The target is a LUD domain-containing protein from Actinomycetes.

Target sequence: MERAADALAARGFGVEILADLDAVRARVRELVAEDESVYTTASETLRLSGIDEDLNSDRYPGAVKPQVLIMDREAEADEIRHLLATPDVVIGSAVALTETGSLLVASGSGSQLPAYTGGAARAIWIVGAQKVVPDLSAAMRRLEEHALPLETARTESAYGVPSTVSQLVVFHAPTRFTEGIVLLLREAVGH

Starting binder sequence: GLIDKVKNAKLLFTKSYNIIDPEDGKDKRVTLRYMIIYKAPDVYLLLEAKRVANAKGKTSKPEFLQMTITKQQAEDVIDEKLDEGFSYEFVN

Modelled complex:
């Protein structure tokens, strides 16, 4: 974990190691100002920690997901795309983080990627210790041999179709105009 | 009442009407939306949105508000929107 934190910091990410979900929840409240727009991506970690509920409450009038929720998905599709792409803050998790200092984000819908790849002023990743791998080759093996087969079996059982990763983004550094912050959890998040 | 069903699904009110926009003299369609979301026994979230569309359906940036309200306030909003002729549906 410390090796991954050092490598990420050397590549320009802000990095903080935190003990547990309660510590991460408290830190996120400090990092996101109430007057900022925020897009909370789909994440079990964000749900279980209470962060998704916190950031989508009326204390954050610029929260993106309540705005999208009340919008007409057909008639306002362009407006939805713009809201998702350019929040002040995007926050979520990653599928893997390497000890060489890279982050991997996989997306089926692609909805979080414009914000993460340059649309947001600040990108925050919350990553549990179990997602730290030695290098990019190990990260790709984990994705292909572990996550995709398990998700494909689930979606084929439930819907009769295989699951796919529509996009995979590897961040070797924060994007040019976006501050990148990684919150590493010592606690395993996959309980 | 409708309030009892809000524990299981989000309640969406919609009303649309046409105006002549005073700034450019053109026909516009206004859509007002109110959504009520159950959080806890006396805690509900009210979302409000206003959309203005031109004759081609192209919209300006919508206006949006959210606020936490009590159960009684949610019941009052429900009564008000029904009296004002809003249609409603439950969404997941």
């Amino acid at each position: 974990m410390e090796r991954a934190a050092d490598a990420l910091a050397a590549r320009g990410f802000g990095v903080e190691i935190l003990a547990d979900l309660d510590a991460v929840r408290a830190r996120v409240r400090e990092l996101v100002a109430e007057d900022e727009s925020v897009y909370t991506t789909a994440s079990e970690t964000l749900r279980l920690s209470g962060i998704d509920e916190d950031l989508n409450s009326d204390r954050y009038p610029g929260a993106v997901k309540p705005q999208v929720l009340i919008m007409d998905r057909e008639a306002e599709a362009d407006e939805i795309r713009h809201l998702l792409a350019t929040p002040d803050v995007v926050i979520g998790s990653a599928v893997a983080l390497t000890e060489t200092g890279s982050l991997l984000v996989a997306s089926g819908s692609g909805s979080q990627l414009p914000a993460y790849t340059g649309g947001a002023a600040r990108a925050i990743w919350i990553v549990g210790a179990q997602k730290v791998v030695p290098d990019l080759s190990a990260a790709m093996r984990r994705l292909e041999e572990h996550a995709l087969p398990l998700e494909t079996a689930r979606t084929e059982s439930a819907y009769g179709v295989p699951s796919t990763v529509s996009q995979l983004v590897v961040f070797h550094a924060p994007t040019r105009f976006t501050e990148g912050i990684v919150l590493l959890l010592r606690e395993a998040v996959g309980h | 009442g409708l309030i009892d069903k809000v524990k299981n699904a989000k309640l969406l009110f919609t009303k649309s009407y046409n105006i002549i926009d005073p700034e450019d003299g053109k026909d516009k369609r206004v859509t007002l939306r109110y959504m009520i979301i159950y959080k806890a026994p006396d805690v509900y979230l009210l979302l409000e949105a206003k959309r203005v569309a031109n004759a081609k359906g192209k919209t300006s940036k919508p206006e949006f508000l959210q606020m936490t309200i009590t159960k009684q306030q949610a019941e009052d909003v429900i009564d008000e929107k029904l009296d004002e002729g809003f249609s409603y549906e439950f969404v997941n």

All structures and binding changes described here are computational predictions, not experimental observations.

With the starting binder as the reference, what does S60V+M67S do? Both residues lie on binder strand 4, where S60 grazes target E79 and M67 grazes target D58.

Prediction: The pair is expected to help, and this variant becomes the reference. V60 has no lasting target contact, and S67 still only grazes D58. Elsewhere, binder R51 and T59 gain backbone hydrogen bonds with target A75 and E79, and binder K58 gains a salt bridge to target D78, while binder Q66 loses its bond to target Y60. The benefit may be indirect, and neither substitution can be credited alone.

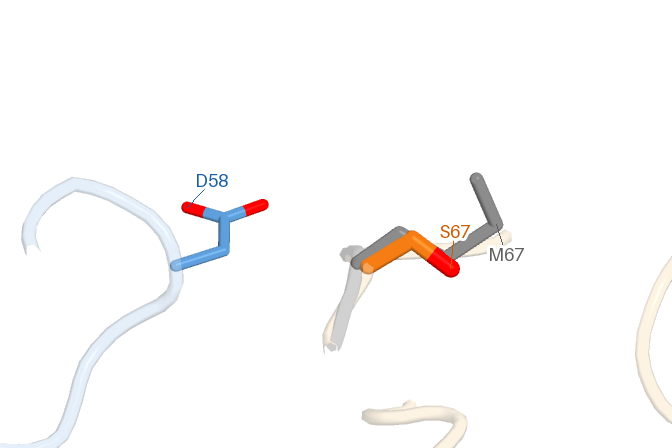
M67S beside target D58, with the old side chain gray, the new one orange and the target blue. Throughout, dashed lines are the polar contacts of just the one model drawn; some don't hold up in repeat predictions, and the text doesn't count them.

How does L47V+T59K fare? Binder L47, on strand 3, rests against target P66 and I70, while T59, on strand 4, hydrogen-bonds to target E79.

Prediction: This variant is expected to be a much weaker binder. V47 keeps the same partners, and K59 trades the E79 hydrogen bonds for a salt bridge with target D78. Those lost bonds, a smaller hydrophobic side chain at 47, or both may be responsible.

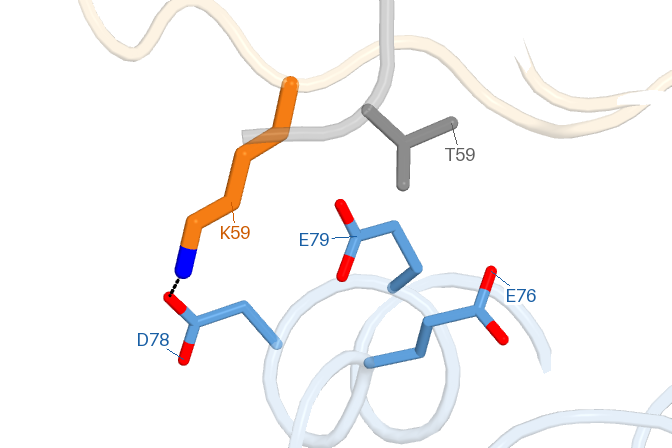
T59K with target E76, D78 and E79.

Binder E48, on strand 3, only brushes target I70. What follows from E48Q?

Prediction: Binding is expected to stay about the same. Q48 is just as peripheral, so the charge here probably matters little. The reference stands.

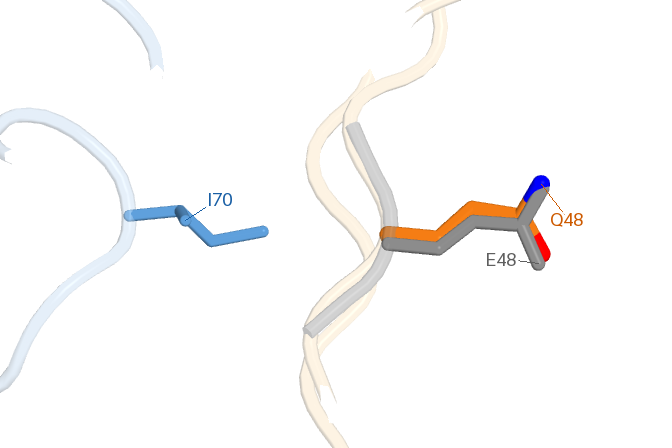
E48Q near target I70.

What about R33K+F64Y? Binder R33, on strand 2, hydrogen-bonds to the backbone of target I70 and lies against I70 and D72. Binder F64, on strand 4, covers target P66, Q67 and I70.

Prediction: Together they are expected to hurt badly. K33 keeps the I70 contacts but loses D72, and Y64 touches the same residues as phenylalanine. The contacts alone do not explain so large a drop.

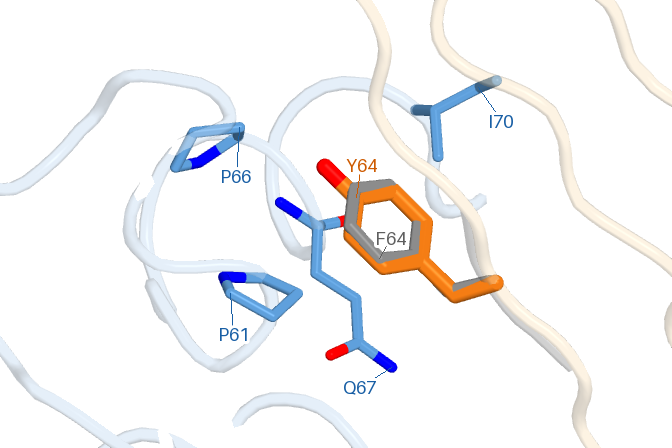
F64Y with target P61, P66, Q67 and I70.

How does R51P+F64Y compare with the reference? Binder R51, on strand 3, forms a salt bridge with target E76 and a hydrogen bond to the backbone of target A75. Binder F64 sits on target P66, Q67 and I70.

Prediction: A far weaker binder is expected. P51 makes no stable contact, while Y64 leaves P66, reaches target M71 and hydrogen-bonds to E76. Proline removes the positive charge and may distort the strand, though its effect cannot be separated from the tyrosine's.

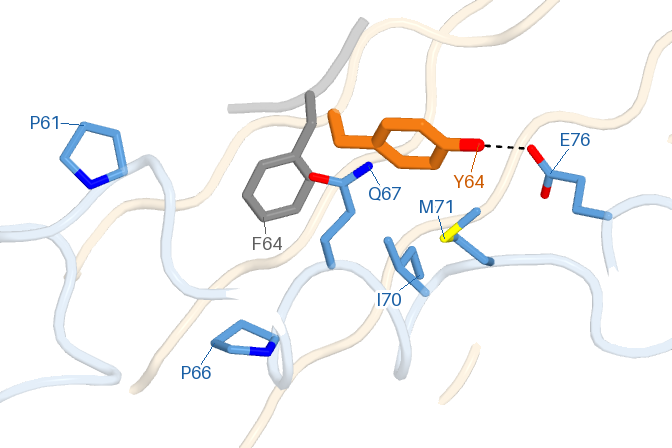
F64Y with target P66, Q67, I70, M71 and E76.

What does R33K do alone, given that the binder's arginine touches target I70 and D72?

Prediction: Little change is expected, and the substitution is not kept. Lysine preserves the hydrogen bond to the I70 backbone, and the lost D72 contact seems dispensable. This points to F64Y as the likely problem in R33K+F64Y, perhaps because its hydroxyl suits a largely nonpolar patch poorly.

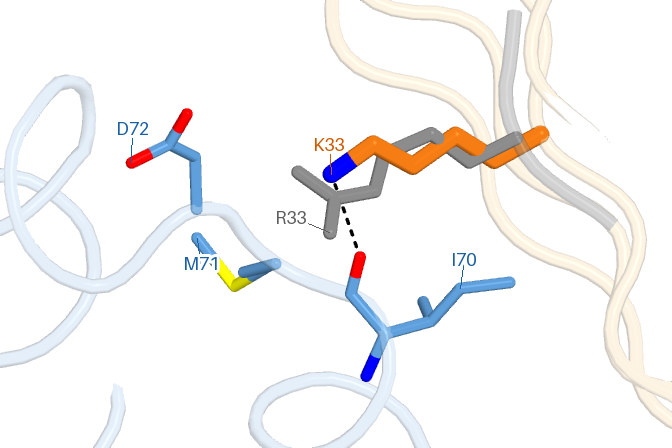
R33K with target I70, M71 and D72.

And R33K+R51N? In the reference, binder R33 meets target I70 and D72, and binder R51 engages target A75 and E76.

Prediction: The combination is expected to hurt. K33 behaves as before, while N51 hydrogen-bonds to E76 but loses the salt bridge and the A75 bond. Since R33K alone is neutral, the shorter, uncharged residue at 51 is the probable cause.

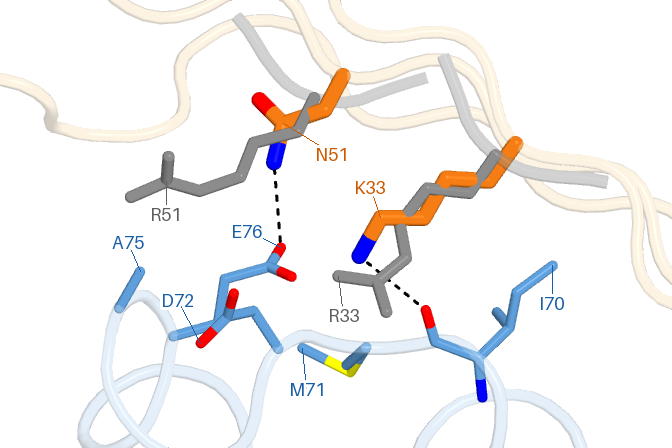
R33K+R51N with target I70, D72, A75 and E76.

Binder A49, on strand 3, sits against target I70, and G57, on strand 4, skims target A75. What happens with A49V+G57W?

Prediction: Binding is expected to be much weaker. No reliable bound arrangement emerges, so new contacts cannot be read. Both substitutions add bulk, and either might crowd the interface or disturb the binder's fold.

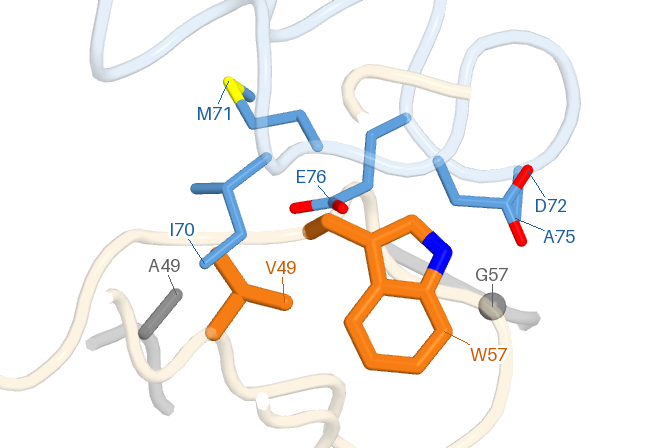
A49V+G57W laid onto the reference's pose, with target I70, M71, D72, A75 and E76.

What is the effect of R51K+Q66S? Binder R51 bonds with target A75 and E76. Binder Q66, on strand 4, hydrogen-bonds to the backbone of target N56 and S57 and touches target D58 and P66.

Prediction: The variant is expected to bind about as well as the reference, which stays. K51 loses the A75 bond but retains the E76 salt bridge, and S66 touches only D58. Positive charge thus appears to be what counts at 51, while the glutamine's hydrogen bonds seem expendable.

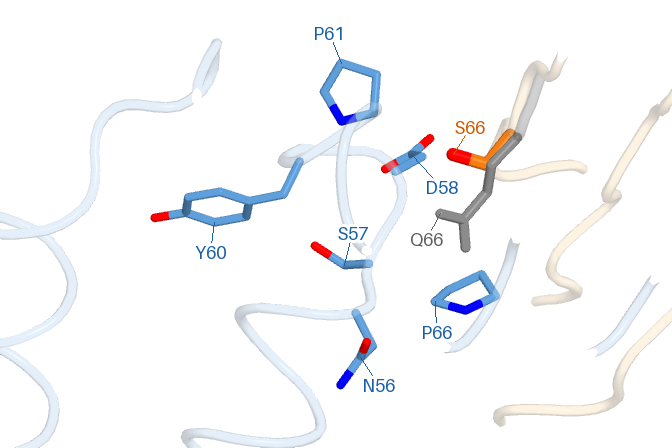
Binder Q66S with target N56, S57, D58 and P66.

How does F64M fare, replacing the binder ring that lies over target P66, Q67 and I70?

Prediction: It is expected to hurt greatly. M64 still reaches P66 and Q67 but loses I70. A flexible hydrophobic chain apparently cannot replace the ring's broad, flat face on this helical patch.

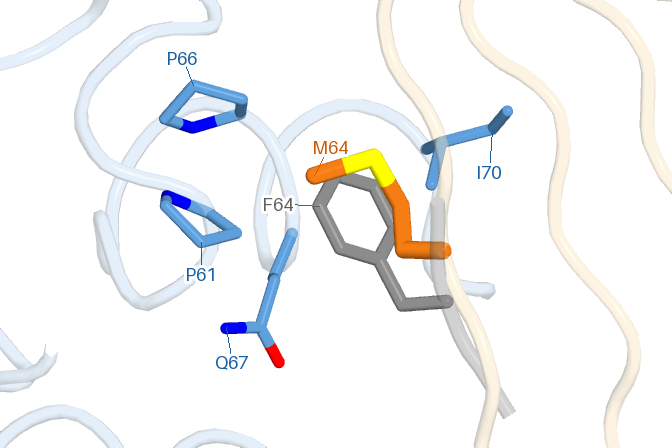
F64M with target P61, P66, Q67 and I70.

What if the same ring, facing target P66, Q67 and I70, is exchanged through F64L?

Prediction: A much weaker binder is expected, and its placement on the target is too uncertain to assign contacts. Leucine is nonpolar too, which suggests that phenylalanine's size and shape matter beyond its hydrophobicity.

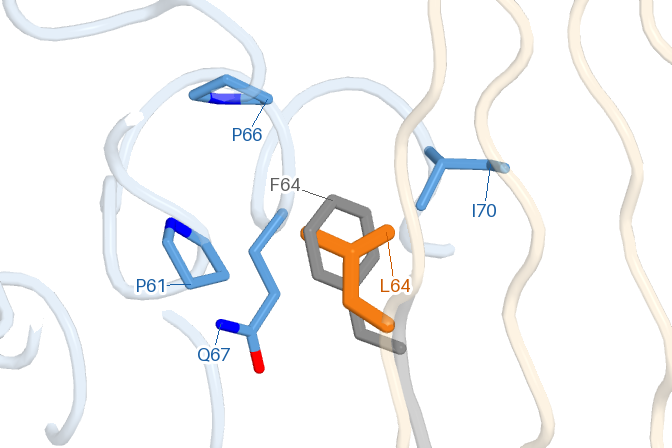
F64L with target P61, P66, Q67 and I70.

Binder R51 pairs with target E76 and bonds to the backbone of target A75. What does R51V do?

Prediction: Valine is expected to hurt. It touches E76 without a salt bridge, and binder T59 loses its hold on target E79. Binder R33 picks up a salt bridge to E76, seemingly without making up the loss. This fits a preference for positive charge at 51.

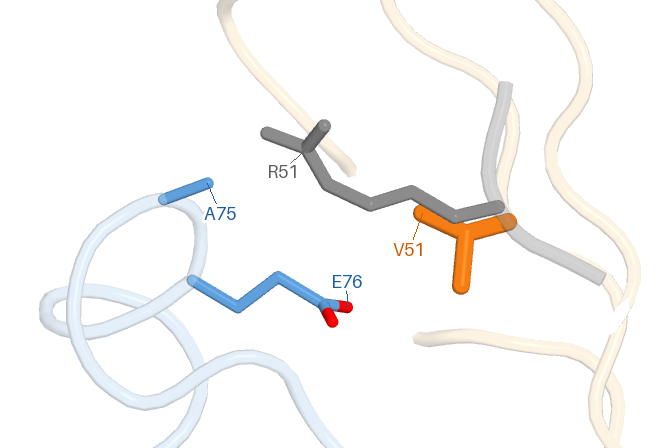
R51V with target A75 and E76.

Binder L65, on strand 4, has no persistent contact with the target. How does L65G turn out?

Prediction: It is expected to make little difference and is not carried forward. G65 makes no lasting contact either. Neighbouring side chains on a strand point opposite ways, so this one probably faces away from the target.

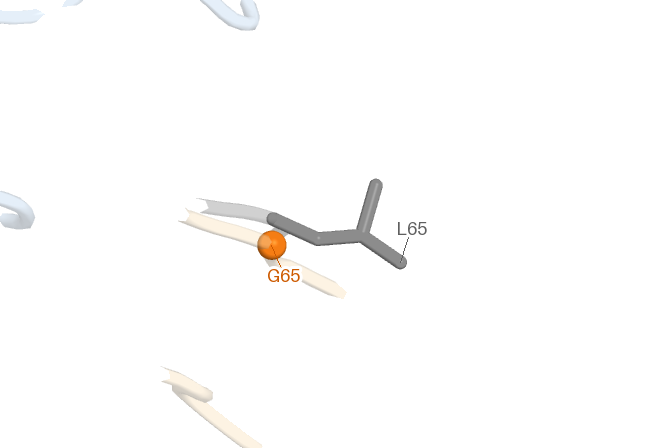
L65G, with no target residue close enough to be drawn.

Binder P62, also on strand 4, has no persistent target contact in the reference. How does P62R turn out?

Prediction: This variant is expected to be a stronger binder and becomes the reference. R62 lies against target M71 and E79, and binder L47 gains contact with target L69, although binder T59 loses its backbone hydrogen bond to E79. The longer side chain probably adds useful packing. Its charge may also suit the acidic surroundings, though no salt bridge appears.

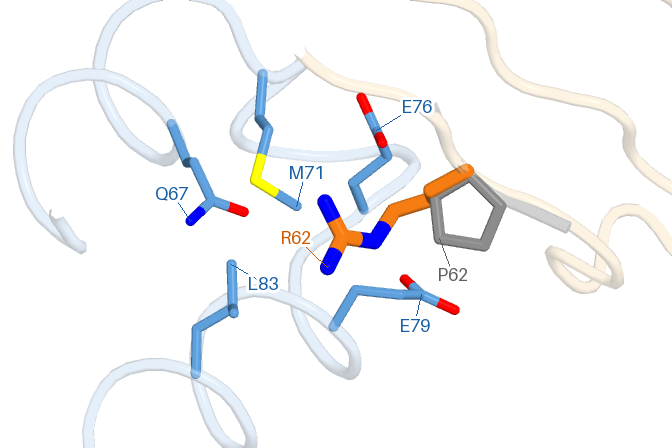
P62R with target Q67, M71, E76, E79 and L83.

What comes of E48Y+S67A? Binder E48, on strand 3, and S67, on strand 4, lightly touch target I70 and D58, respectively.

Prediction: The pair is expected to be roughly neutral, leaving the reference in place. Y48 and A67 make the same glancing contacts, suggesting that both positions lie at the margin of the interface.

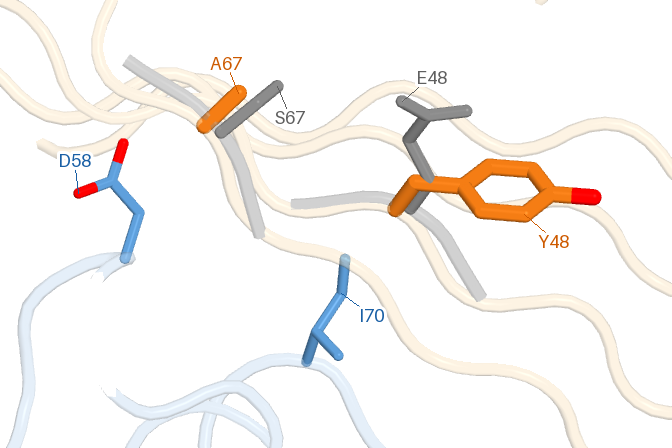
E48Y+S67A with target D58 and I70.

The best design overall carries S60V+P62R+M67S. It is expected to be a much stronger binder than the start, and its interface is modelled with confidence.

Final binder sequence: GLIDKVKNAKLLFTKSYNIIDPEDGKDKRVTLRYMIIYKAPDVYLLLEAKRVANAKGKTVKREFLQSTITKQQAEDVIDEKLDEGFSYEFVN

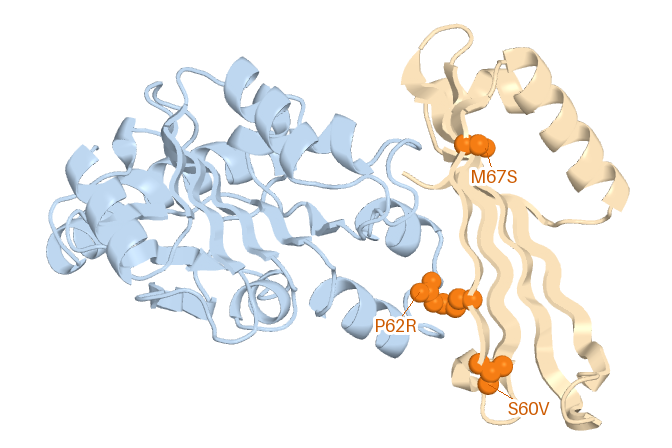
The final complex, with the target pale blue, the binder pale orange and side chains that differ from the start as orange spheres.

The predictions favor a binder that covers the target's helical P66, L69 and I70 with nonpolar side chains, here M35, L47, A49 and F64. At binder position 64 they prefer phenylalanine to methionine, leucine and probably tyrosine. Toward the target's acidic E76 and E79, they favor arginine or lysine at 51 and arginine at 62, with binder T59 supplying a hydrogen bond. Arginine or lysine at binder position 33 can bond to the target backbone, and binder T68 hydrogen-bonds to target D58, though it is never varied. Binder V60 and S67 are favored as a pair, while positions 48, 65, 66 and 67 tolerate the other substitutions tried.

The predictions argue against replacing F64 or removing the positive charge at 51. They also disfavor L47V+T59K and A49V+G57W, without showing which member of each pair does the harm.